# Tuning an antibody Fv against a Thoeris anti-defense 2-like protein

The target is a Thoeris anti-defense 2-like domain-containing protein from Selenomonadaceae.

Target sequence: MTFGDALELAKAGKILRRKGWLEGDRLICNYTNDMQPFLEVSYEDKEPIPYFAGNPDLFASDWEVVNAV

Starting Fv: VH: QVELVQSGAEVKKPGESLKISCKGSGYTSGKHVDGWVRQAPGKGLEWMGEILMSLDYTEYSPSFQGQVTISADKSISTAYLQWSSLKASDTAMYYCARFQLLGRYFEYWGQGTLVTVSS VL: DIALTQPASVSGSPGQSITISCTGTSSDILSINFVSWYQQHPGKAPKLMIYEVSKRPSGVSNRFSGSKSGNTASLTISGLQAEDEADYYCSSFVQSAPIFVFGGGTKLTVL

Backbone model:
């Protein structure tokens, strides 16, 4: 799916990744303590960091949802 | 004003199929997700799964995966919950409930559809 | 195991304040501010009373307030009235799963 569709799903609470990412890598929409939304990425289930989308991600079409466990 | 209107009560026998509906009307300020919530007689609320109609994207609770089908027809703003073969344990009240993107709370609720499955 | 625990029942007299608790079985259930509370009268659909821990939707009385401390969320109803007699459910979004979870419900009786 496109980044635009992936972003919509992240806003809906889904966990996203690109097919080319490592298996544990994931993107979520998280919230600050005052409930401001932001995107964060975690690598191999390690502590998440702020996500800054570059053009390779923005124009990618290989986004997918990580299924609920 | 958003309104969710569900299909009427159903009395079924085990093994029968069923499809119940939830039609949304009114204006929202954004995109939304329609969820299905089960309430067995005298029991609490259970989230079954949901659909984002704009992308035709469904997700199921692990507890309900493979037991029901969630679908939608976005041209008529209607979500569906479907069983291929009902069991007596499917007897419950079924609510549709809606949350807006970025929200994690069910702001709007349908009136419920009572499904009774008896031998 | 992922669960929200509520007392089975609480009671109060008209005009009093009561509090209903909602405790997660693990720290990640209430780790973010996605706690909501629903009122359900017999035979009726649930109604959203509190969202994002402490916010009230339009049309909900300011007698209803919410808070969270550690792994426990609380709904407080002040100036208790007969129409407040209902079942109350807490809910949270468990982001790591991701799933919605409802508490087992609390029956409020107004004596």
């Amino acid at each position: 799916m496109t980044f635009g569709d992936a972003l919509e799903l992240a806003k809906a609470g889904k966990i996203l990744r690109r097919k080319g990412w490592l298996e544990g890598d994931r993107l979520i929409c998280n919230y600050t303590n005052d409930m401001q939304p932001f995107l964060e990425v975690s690598y191999e289930d390690k502590e998440p960091i702020p996500y800054f989308a570059g053009n390779p991600d923005l124009f990618a079409s290989d986004w997918e949802v990580v299924n609920a466990v | 004003q958003v309104e969710l209107v569900q299909s009427g009560a159903e009395v079924k026998k085990p093994g029968e199929s069923l499809k119940i509906s939830c039609k949304g009307s009114g204006y929202t300020s954004g995109k939304h997700v329609d969820g299905w919530v089960r309430q067995a007689p005298g029991k609490g609320l259970e989230w079954m799964g949901e659909i984002l109609m704009s992308l035709d994207y469904t997700e199921y609770s692990p507890s309900f995966q493979g037991q029901v089908t969630i679908s939608a027809d976005k041209s008529i703003s209607t979500a569906y919950l479907q069983w291929s073969s009902l069991k007596a344990s499917d007897t419950a009240m079924y609510y549709c409930a809606r949350f807006q993107l970025l929200g994690r709370y069910f702001e709007y609720w349908g009136q419920g559809t009572l499904v009774t499955v008896s031998s | 195991d992922i669960a929200l625990t509520q007392p089975a029942s609480v009671s109060g007299s008209p005009g009093q304040s009561i509090t209903i608790s909602c405790t997660g079985t693990s720290s990640d259930i209430l780790s973010i501010n996605f706690v909501s509370w629903y009122q359900q009268h017999p035979g009726k659909a649930p109604k959203l009373m509190i969202y994002e821990v402490s916010k009230r939707p339009s049309g909900v009385s300011n007698r209803f307030s919410g808070s969270k401390s550690g792994n426990t969320a609380s709904l407080t109803i002040s100036g208790l009235q007969a129409e407040d007699e209902a079942d109350y459910y807490c809910s949270s979004f468990v982001q790591s799963a991701p799933i919605f979870v409802f508490g087992g419900g609390t029956k409020l009786t107004v004596l």

The site centers on a target helix carrying Asp5, Glu8, Leu9, Lys11 and Ala12, followed by a loop with Gly13, Lys14 and Ile15. VH covers the helix and forms salt bridges to target Glu8 and Lys14. VL meets target Gly13 and a neighboring, largely hydrophobic strand surface that includes Ile28, Tyr31 and Met35.

All structures and binding changes here are computational predictions, unconfirmed by measurement. Numbering is sequential along each chain, and each step starts from the best design so far.

## Step 1: VH S29P

Ser29 in CDR-H1 has no lasting contact with the target. With proline there, the design ranks far lower, and the change is dropped. No reliable pose emerges. Proline restricts the backbone and removes an amide hydrogen, so it may distort the loop that presents VH Lys31 to target Glu8.

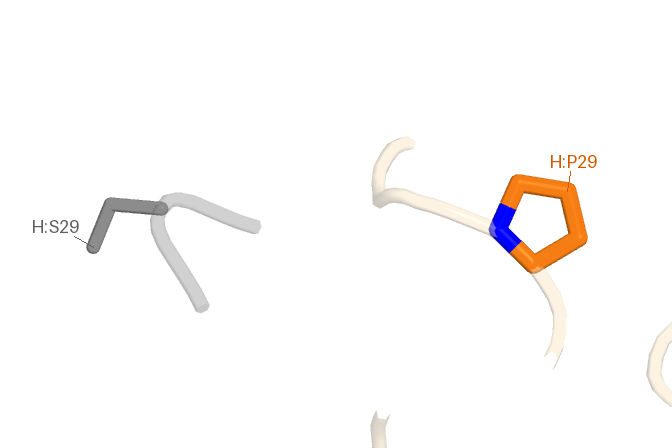
VH S29P overlaid on the earlier pose, with the old side chain gray and the new one orange; target residues, blue in these close-ups, are too distant to appear. Only one of the repeated predictions is pictured each time, with dashes for its possible hydrogen bonds; some don't hold up in repeat predictions, and the text doesn't count them.

## Step 2: VH L102Y and VL S96F

VH Leu102 in CDR-H3 rests against target Lys11 and Pro37, and its backbone hydrogen-bonds to the Lys11 backbone and to Tyr31. VL Ser96 in CDR-L3 only grazes target Ile15.

The pair is computed to be strongly unfavorable and is discarded. The Fv cannot be placed with confidence. Both changes add aromatic bulk, so crowding is plausible, but either could be responsible.

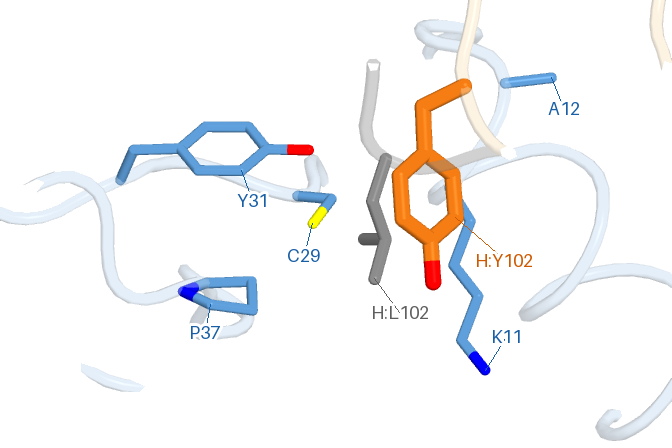
VH L102Y overlaid on the earlier pose, near target Lys11, Tyr31 and Pro37.

## Step 3: VH E59R

Glu59 in CDR-H2 lies against target Lys14 and forms a salt bridge with it. The predicted effect of reversing its charge is strongly negative, so glutamate stays. There is no dependable pose to inspect, but arginine probably turns an attraction to the lysine into repulsion.

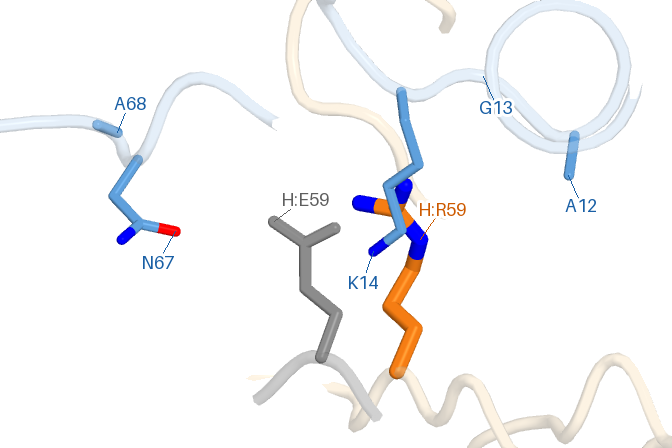
VH E59R with target Lys14, Asn67 and Ala68.

## Step 4: VL N33I

VL Asn33 in CDR-L1 touches target Met35. The isoleucine variant ranks far worse and is not kept.

Isoleucine reaches both target Tyr31 and Met35, but the pose shifts, and VH Lys31, Leu52 and Ser54 lose interactions with target Glu8. The local hydrophobic gain seems to come at the expense of the fit along the helix.

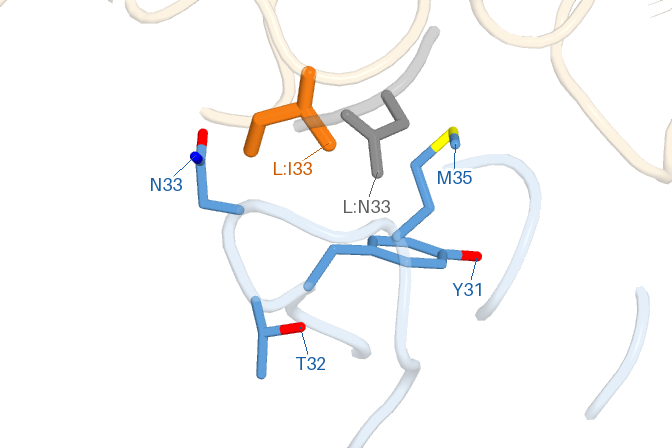
VL N33I near target Tyr31 and Met35, with the earlier binder overlaid on the new pose.

## Step 5: VH G103R and VL F93Y

VH Gly103 in CDR-H3 makes no persistent target contact, while VL Phe93 in CDR-L3 lies over target Gly13. Predicted binding is improved, and both changes carry forward.

VL Tyr93 keeps the ring contact and adds a hydrogen bond to the Gly13 backbone, which is accessible because glycine has no side chain. VH Arg103 just brushes target Tyr31. The hydrogen bond is a tempting explanation, but this step cannot separate the two changes.

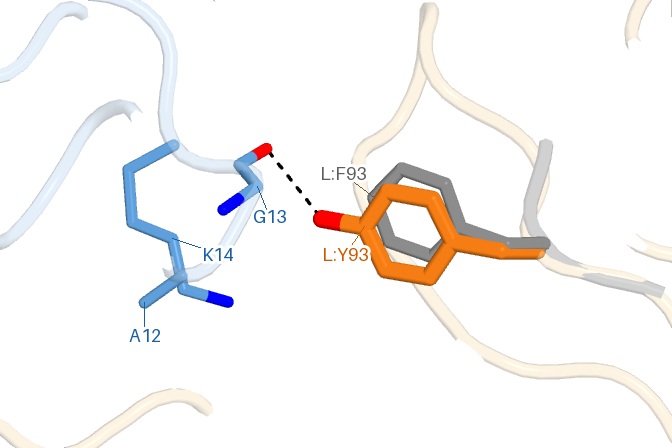
VL F93Y beside target Ala12, Gly13 and Lys14.

## Step 6: VH L52D and VH L55I

Both CDR-H2 leucines sit against target Glu8 and Leu9, and VH Leu55 also reaches target Asp5. This variant ranks far lower, so the leucines remain.

It gives no trustworthy pose. Aspartate would put a negative charge near Glu8 while removing hydrophobic surface, and beta-branched isoleucine may fit the helix differently. Their separate costs are unknown.

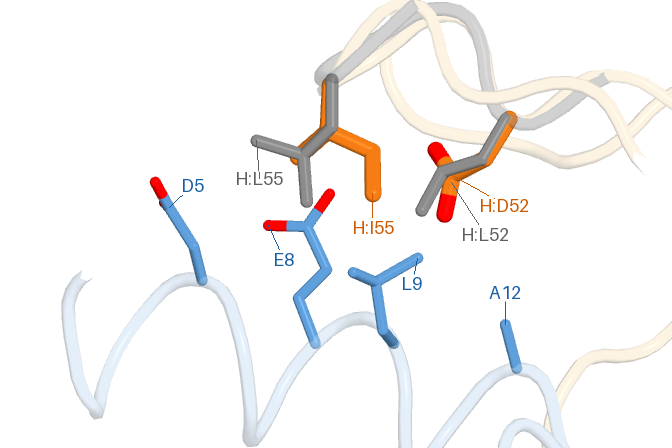
VH L52D and L55I overlaid on the earlier pose, with target Asp5, Glu8 and Leu9.

## Step 7: VH Q100K

Gln100 belongs to CDR-H3 but does not consistently touch the target. Predicted binding is essentially unchanged with lysine, and the change is not adopted. Lysine finds no regular partner either, which probably explains why the extra charge matters little.

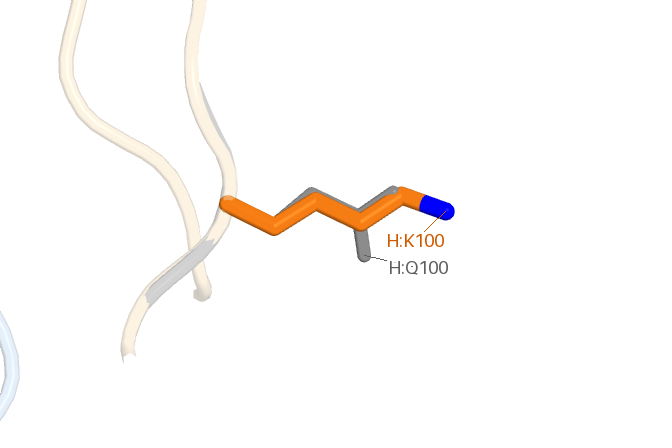
VH Q100K, with no target residue near enough to draw.

## Step 8: VL F34L

Phe34 in CDR-L1 contacts target Tyr31 and Met35. The leucine version ranks about level with the best design so far, which keeps phenylalanine.

Leucine holds on to Tyr31 but loses Met35. Elsewhere, VH Arg104 gains a hydrogen bond to target Tyr31, and VL Gln95 loses its contact with target Ile28. A smaller hydrophobic residue appears adequate, perhaps because these adjustments offset each other.

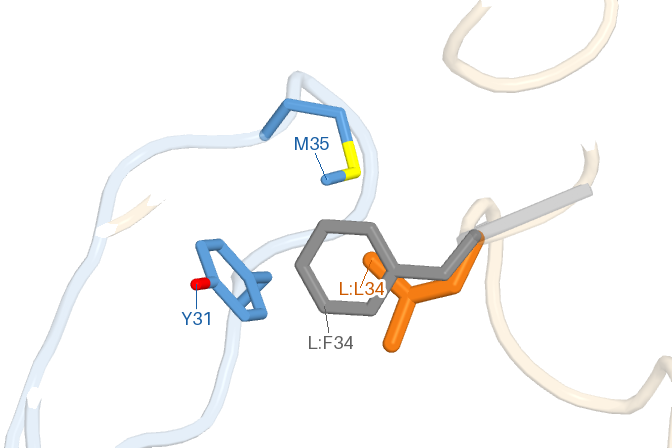
VL F34L with target Tyr31 and Met35.

## Step 9: VH S54R and VL Y93L

VH Ser54 in CDR-H2 hydrogen-bonds to target Glu8. VL Tyr93 covers target Gly13 and bonds to its backbone. Predicted binding is sharply reduced, and neither change is retained.

No convincing pose is found. Arginine could in principle pair with Glu8, but may be too long for a space that suits serine. Leucine also gives up both the ring and the hydroxyl at VL 93, so the cause is ambiguous.

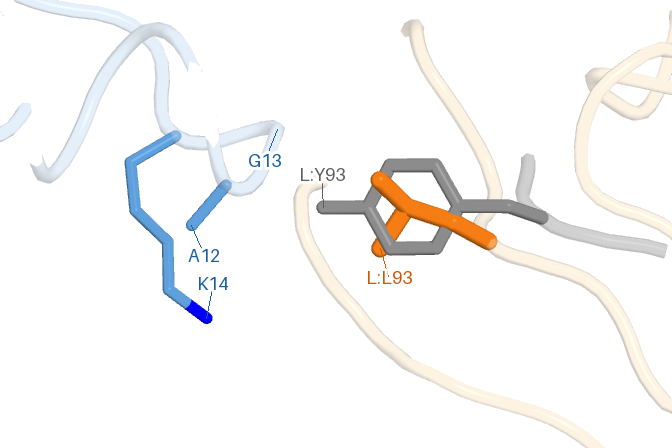
VL Y93L near target Ala12, Gly13 and Lys14.

## Step 10: VL Y93F

This reversion removes the hydroxyl from Tyr93, which lies on target Gly13 and hydrogen-bonds to its backbone. The predicted effect is about neutral, and tyrosine stays.

Phenylalanine still covers Gly13 without the hydrogen bond, while VH Arg104 gains one to the target Ala10 backbone. The hydroxyl therefore looks dispensable. Since this variant differs from the start only by VH G103R, that change probably supplies most of the gain in step 5, although its slight target contact does not explain why.

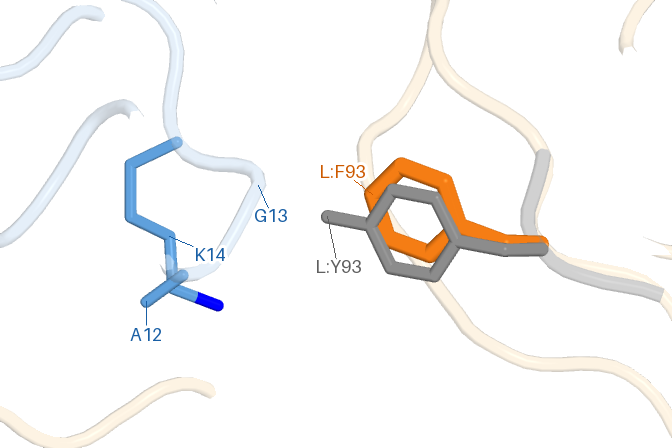
VL Y93F alongside target Ala12, Gly13 and Lys14.

## Step 11: VL Q95R and VL P98A

In the best design so far, these CDR-L3 residues contact target Ile28 (from Gln95) and target Lys14 and Ile15 (from Pro98). Together the changes are computed to be unfavorable, and they are set aside.

VL Arg95 keeps the Ile28 contact and adds a hydrogen bond to target Asn30, while VL Ala98 touches only Ile15. Reduced packing or the cost of accommodating arginine could outweigh the new bond, but neither is isolated.

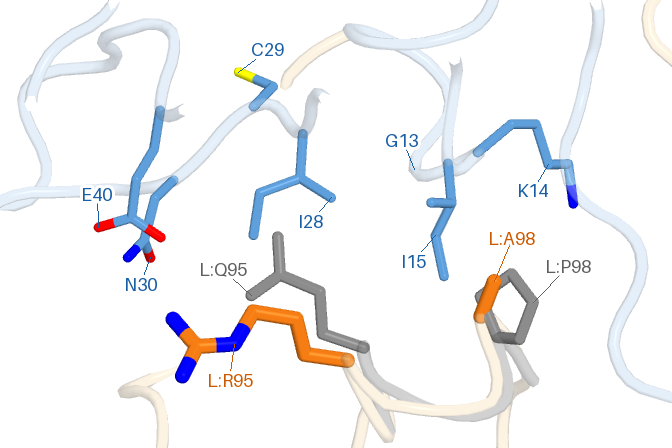
VL Q95R and P98A with target Lys14, Ile15, Ile28 and Asn30.

## Step 12: VL P98T

Pro98, resting against target Lys14 and Ile15, now changes alone. The design ranks higher, and threonine carries forward.

VL Thr98 contacts only Ile15, so the contacts do not account for the gain. Its branched side chain may fit that hydrophobic neighbor well, or replacing proline may let CDR-L3 relax. Losing the Lys14 contact, as alanine also does, is evidently not enough by itself to lower the ranking.

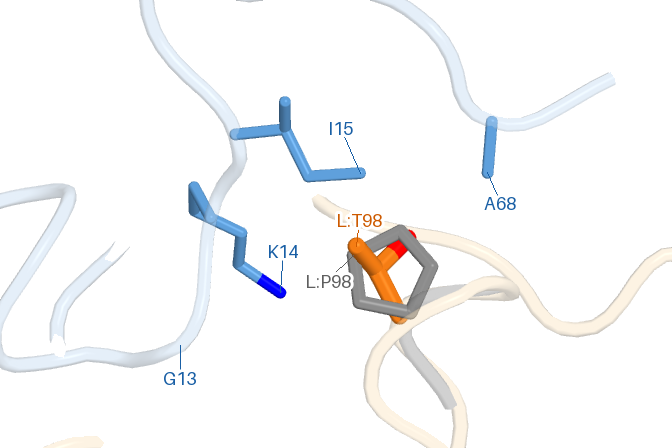
VL P98T near target Lys14, Ile15 and Ala68.

## Step 13: VH L55H

Leu55 lies across target Asp5, Glu8 and Leu9. With histidine, predicted binding is reduced, so leucine is retained.

Histidine hydrogen-bonds to Asp5 and still touches Asp5 and Glu8, but no longer reaches Leu9. VH Leu52 and Ser54 also lose their interactions with Glu8. Despite the nearby acids, this position seems better served by a nonpolar side chain that meets Leu9 and leaves its neighbors undisturbed.

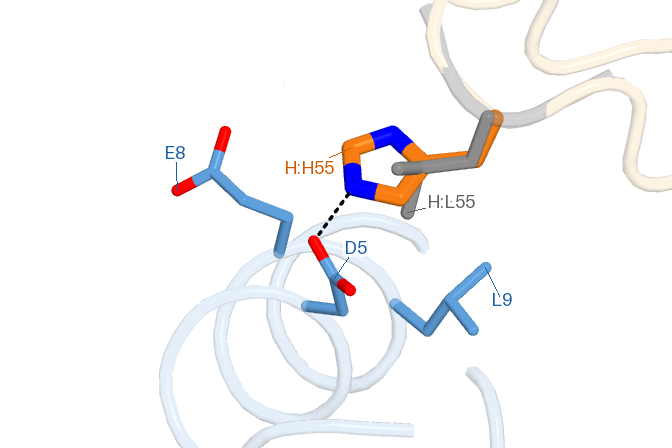
VH L55H with target Asp5, Glu8 and Leu9.

## Step 14: VH F99R

Phe99 in CDR-H3 makes only glancing contact with target Ala12. The change is computed to be favorable and joins the best design so far.

VH Arg99 hydrogen-bonds to the Ala12 backbone, although it brings positive charge close to target Lys14. VH Arg104 now settles against target Ala12 and Tyr31, and VL Asn33 bonds to the backbone of target Asn33. In exchange, VH Leu52 loses target Leu9, and VH Leu102 loses its backbone bond to target Lys11.

Carbonyls at the end of a helix are good partners for arginine, which may explain the net gain. VH Glu50 and Glu59, already paired with Lys14, may soften the repulsion.

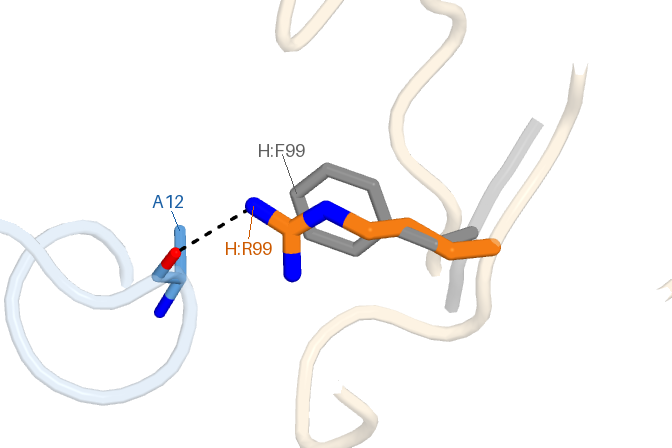
VH F99R beside target Ala12.

## Step 15: VH K31L and VH Y57F

Lys31 in CDR-H1 lies along target Glu8 and forms a salt bridge with it. Tyr57 in CDR-H2 contacts target Leu9, Lys14 and Val65. The variant ranks about the same, and neither change is taken up.

VH Leu31 still touches Glu8, and VH Phe57 preserves the ring's contacts. Unless the two effects cancel, packing appears to matter more here than the salt bridge or the hydroxyl.

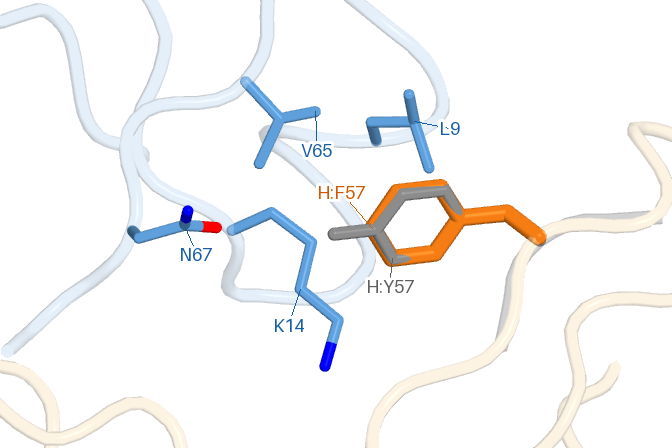
VH Y57F with target Leu9, Lys14 and Val65.

## Step 16: VH R104W and VL Y93L

VH Arg104 in CDR-H3 hydrogen-bonds to target Tyr31 and the Lys11 backbone while resting on Ala12 and Tyr31. VL Tyr93 covers and bonds to target Gly13. The predicted effect is strongly negative, and the pair is rejected.

VH Trp104 only skims Ala12 and Gly13, and VL Leu93 has no stable contact. VH Arg103 gains a bond to the target Met35 backbone, while VL Gln95 shifts its hydrogen bond from the backbone of target Gly13 to that of Cys29 and loses Ile28. Both changed positions let go of the region around the helix end, so both may contribute.

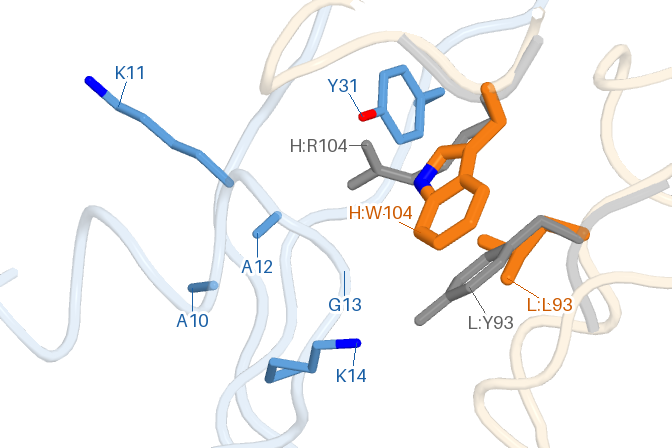
VH R104W and VL Y93L with target Lys11, Ala12, Gly13 and Tyr31.

## Step 17: VL Y93T

Tyr93, with its ring contact and hydrogen bond at target Gly13, is replaced on its own. The threonine variant ranks worse, leaving tyrosine in place.

Threonine makes no sustained target contact. VL Thr98 gains a bond to the target Ala12 backbone, but VH Arg104 loses Ala12, and VL Asn33 loses target Asn33 and Met35. Since phenylalanine is tolerated in step 10, the missing ring is the likelier cause than the missing hydrogen bond.

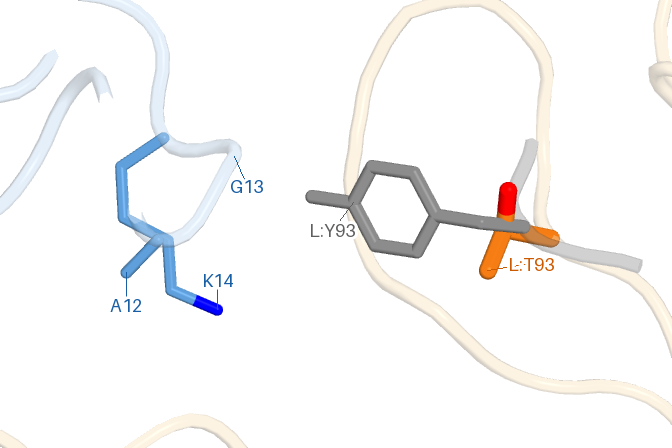
VL Y93T near target Ala12, Gly13 and Lys14.

## Step 18: VH L52G and VL Y93K

VH Leu52 now contacts target Glu8, and VL Tyr93 still lies on and bonds to target Gly13. Predicted binding is greatly reduced, and both changes are dropped.

Neither new residue keeps hold of the target. VH Tyr57 gains contact with target Ala12, but VH Glu50 loses its salt bridge to target Lys14, VH Ser54 its bond to Glu8, and VH Leu55 its contact with Asp5. Glycine may loosen CDR-H2 while lysine leaves Gly13 uncovered, though their shares cannot be separated.

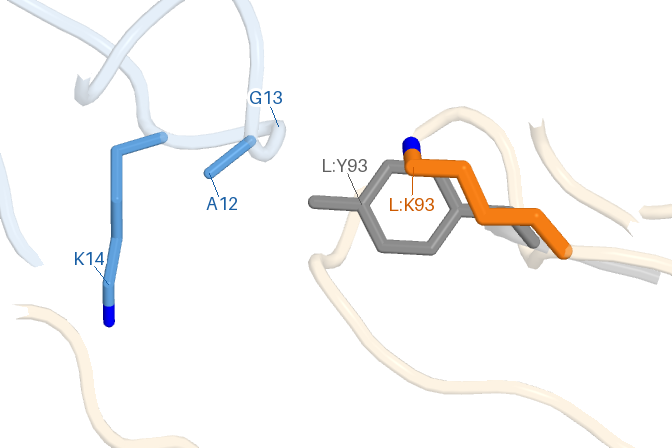
VL Y93K with target Ala12, Gly13 and Lys14.

## The final design

The overall best is the design from step 14, carrying VH F99R and G103R with VL F93Y and P98T. It ranks far higher than the start, and its interface is predicted with confidence.

Final Fv: VH: QVELVQSGAEVKKPGESLKISCKGSGYTSGKHVDGWVRQAPGKGLEWMGEILMSLDYTEYSPSFQGQVTISADKSISTAYLQWSSLKASDTAMYYCARRQLLRRYFEYWGQGTLVTVSS VL: DIALTQPASVSGSPGQSITISCTGTSSDILSINFVSWYQQHPGKAPKLMIYEVSKRPSGVSNRFSGSKSGNTASLTISGLQAEDEADYYCSSYVQSATIFVFGGGTKLTVL

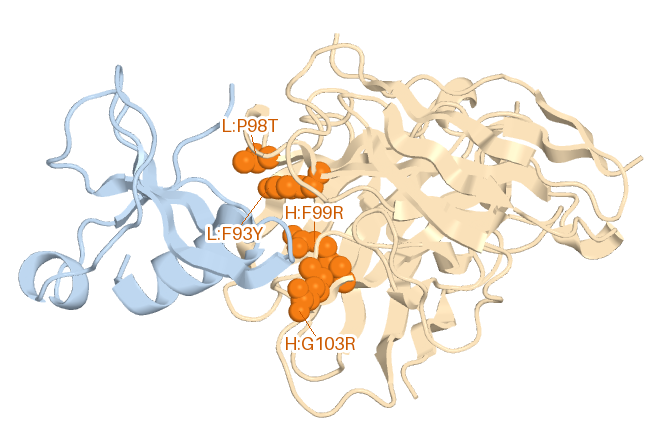
The whole final complex, with the target pale blue, the binder pale orange and the side chains that differ from the start as orange spheres.

## What this target wants from a binder

Along the target helix, the predictions favor nonpolar packing from leucines at VH 52 and 55 and an aromatic ring at VH 57, with small, polar VH Ser54 facing target Glu8. VH Leu101 and Leu102 extend that cover, and acidic VH Glu50 and Glu59 pair with target Lys14. Among these, single changes directly support only VH Leu55 and Glu59.

At the helix end, they favor arginines at VH 99 and, less certainly, VH 104, donating hydrogen bonds to the target backbone. Target Gly13 is best covered by a ring at VL 93, either tyrosine or phenylalanine. VH Arg103 and VL Thr98 are also favored, for less obvious reasons. Near target Tyr31 and Met35, VL 34 accepts phenylalanine or leucine, while VL 33 prefers asparagine to isoleucine.

The predictions argue against proline at VH 29, positive charge at VH 59 and loss of the ring at VL 93. They also disfavor gaining a local contact at the price of the VH contacts around target Glu8.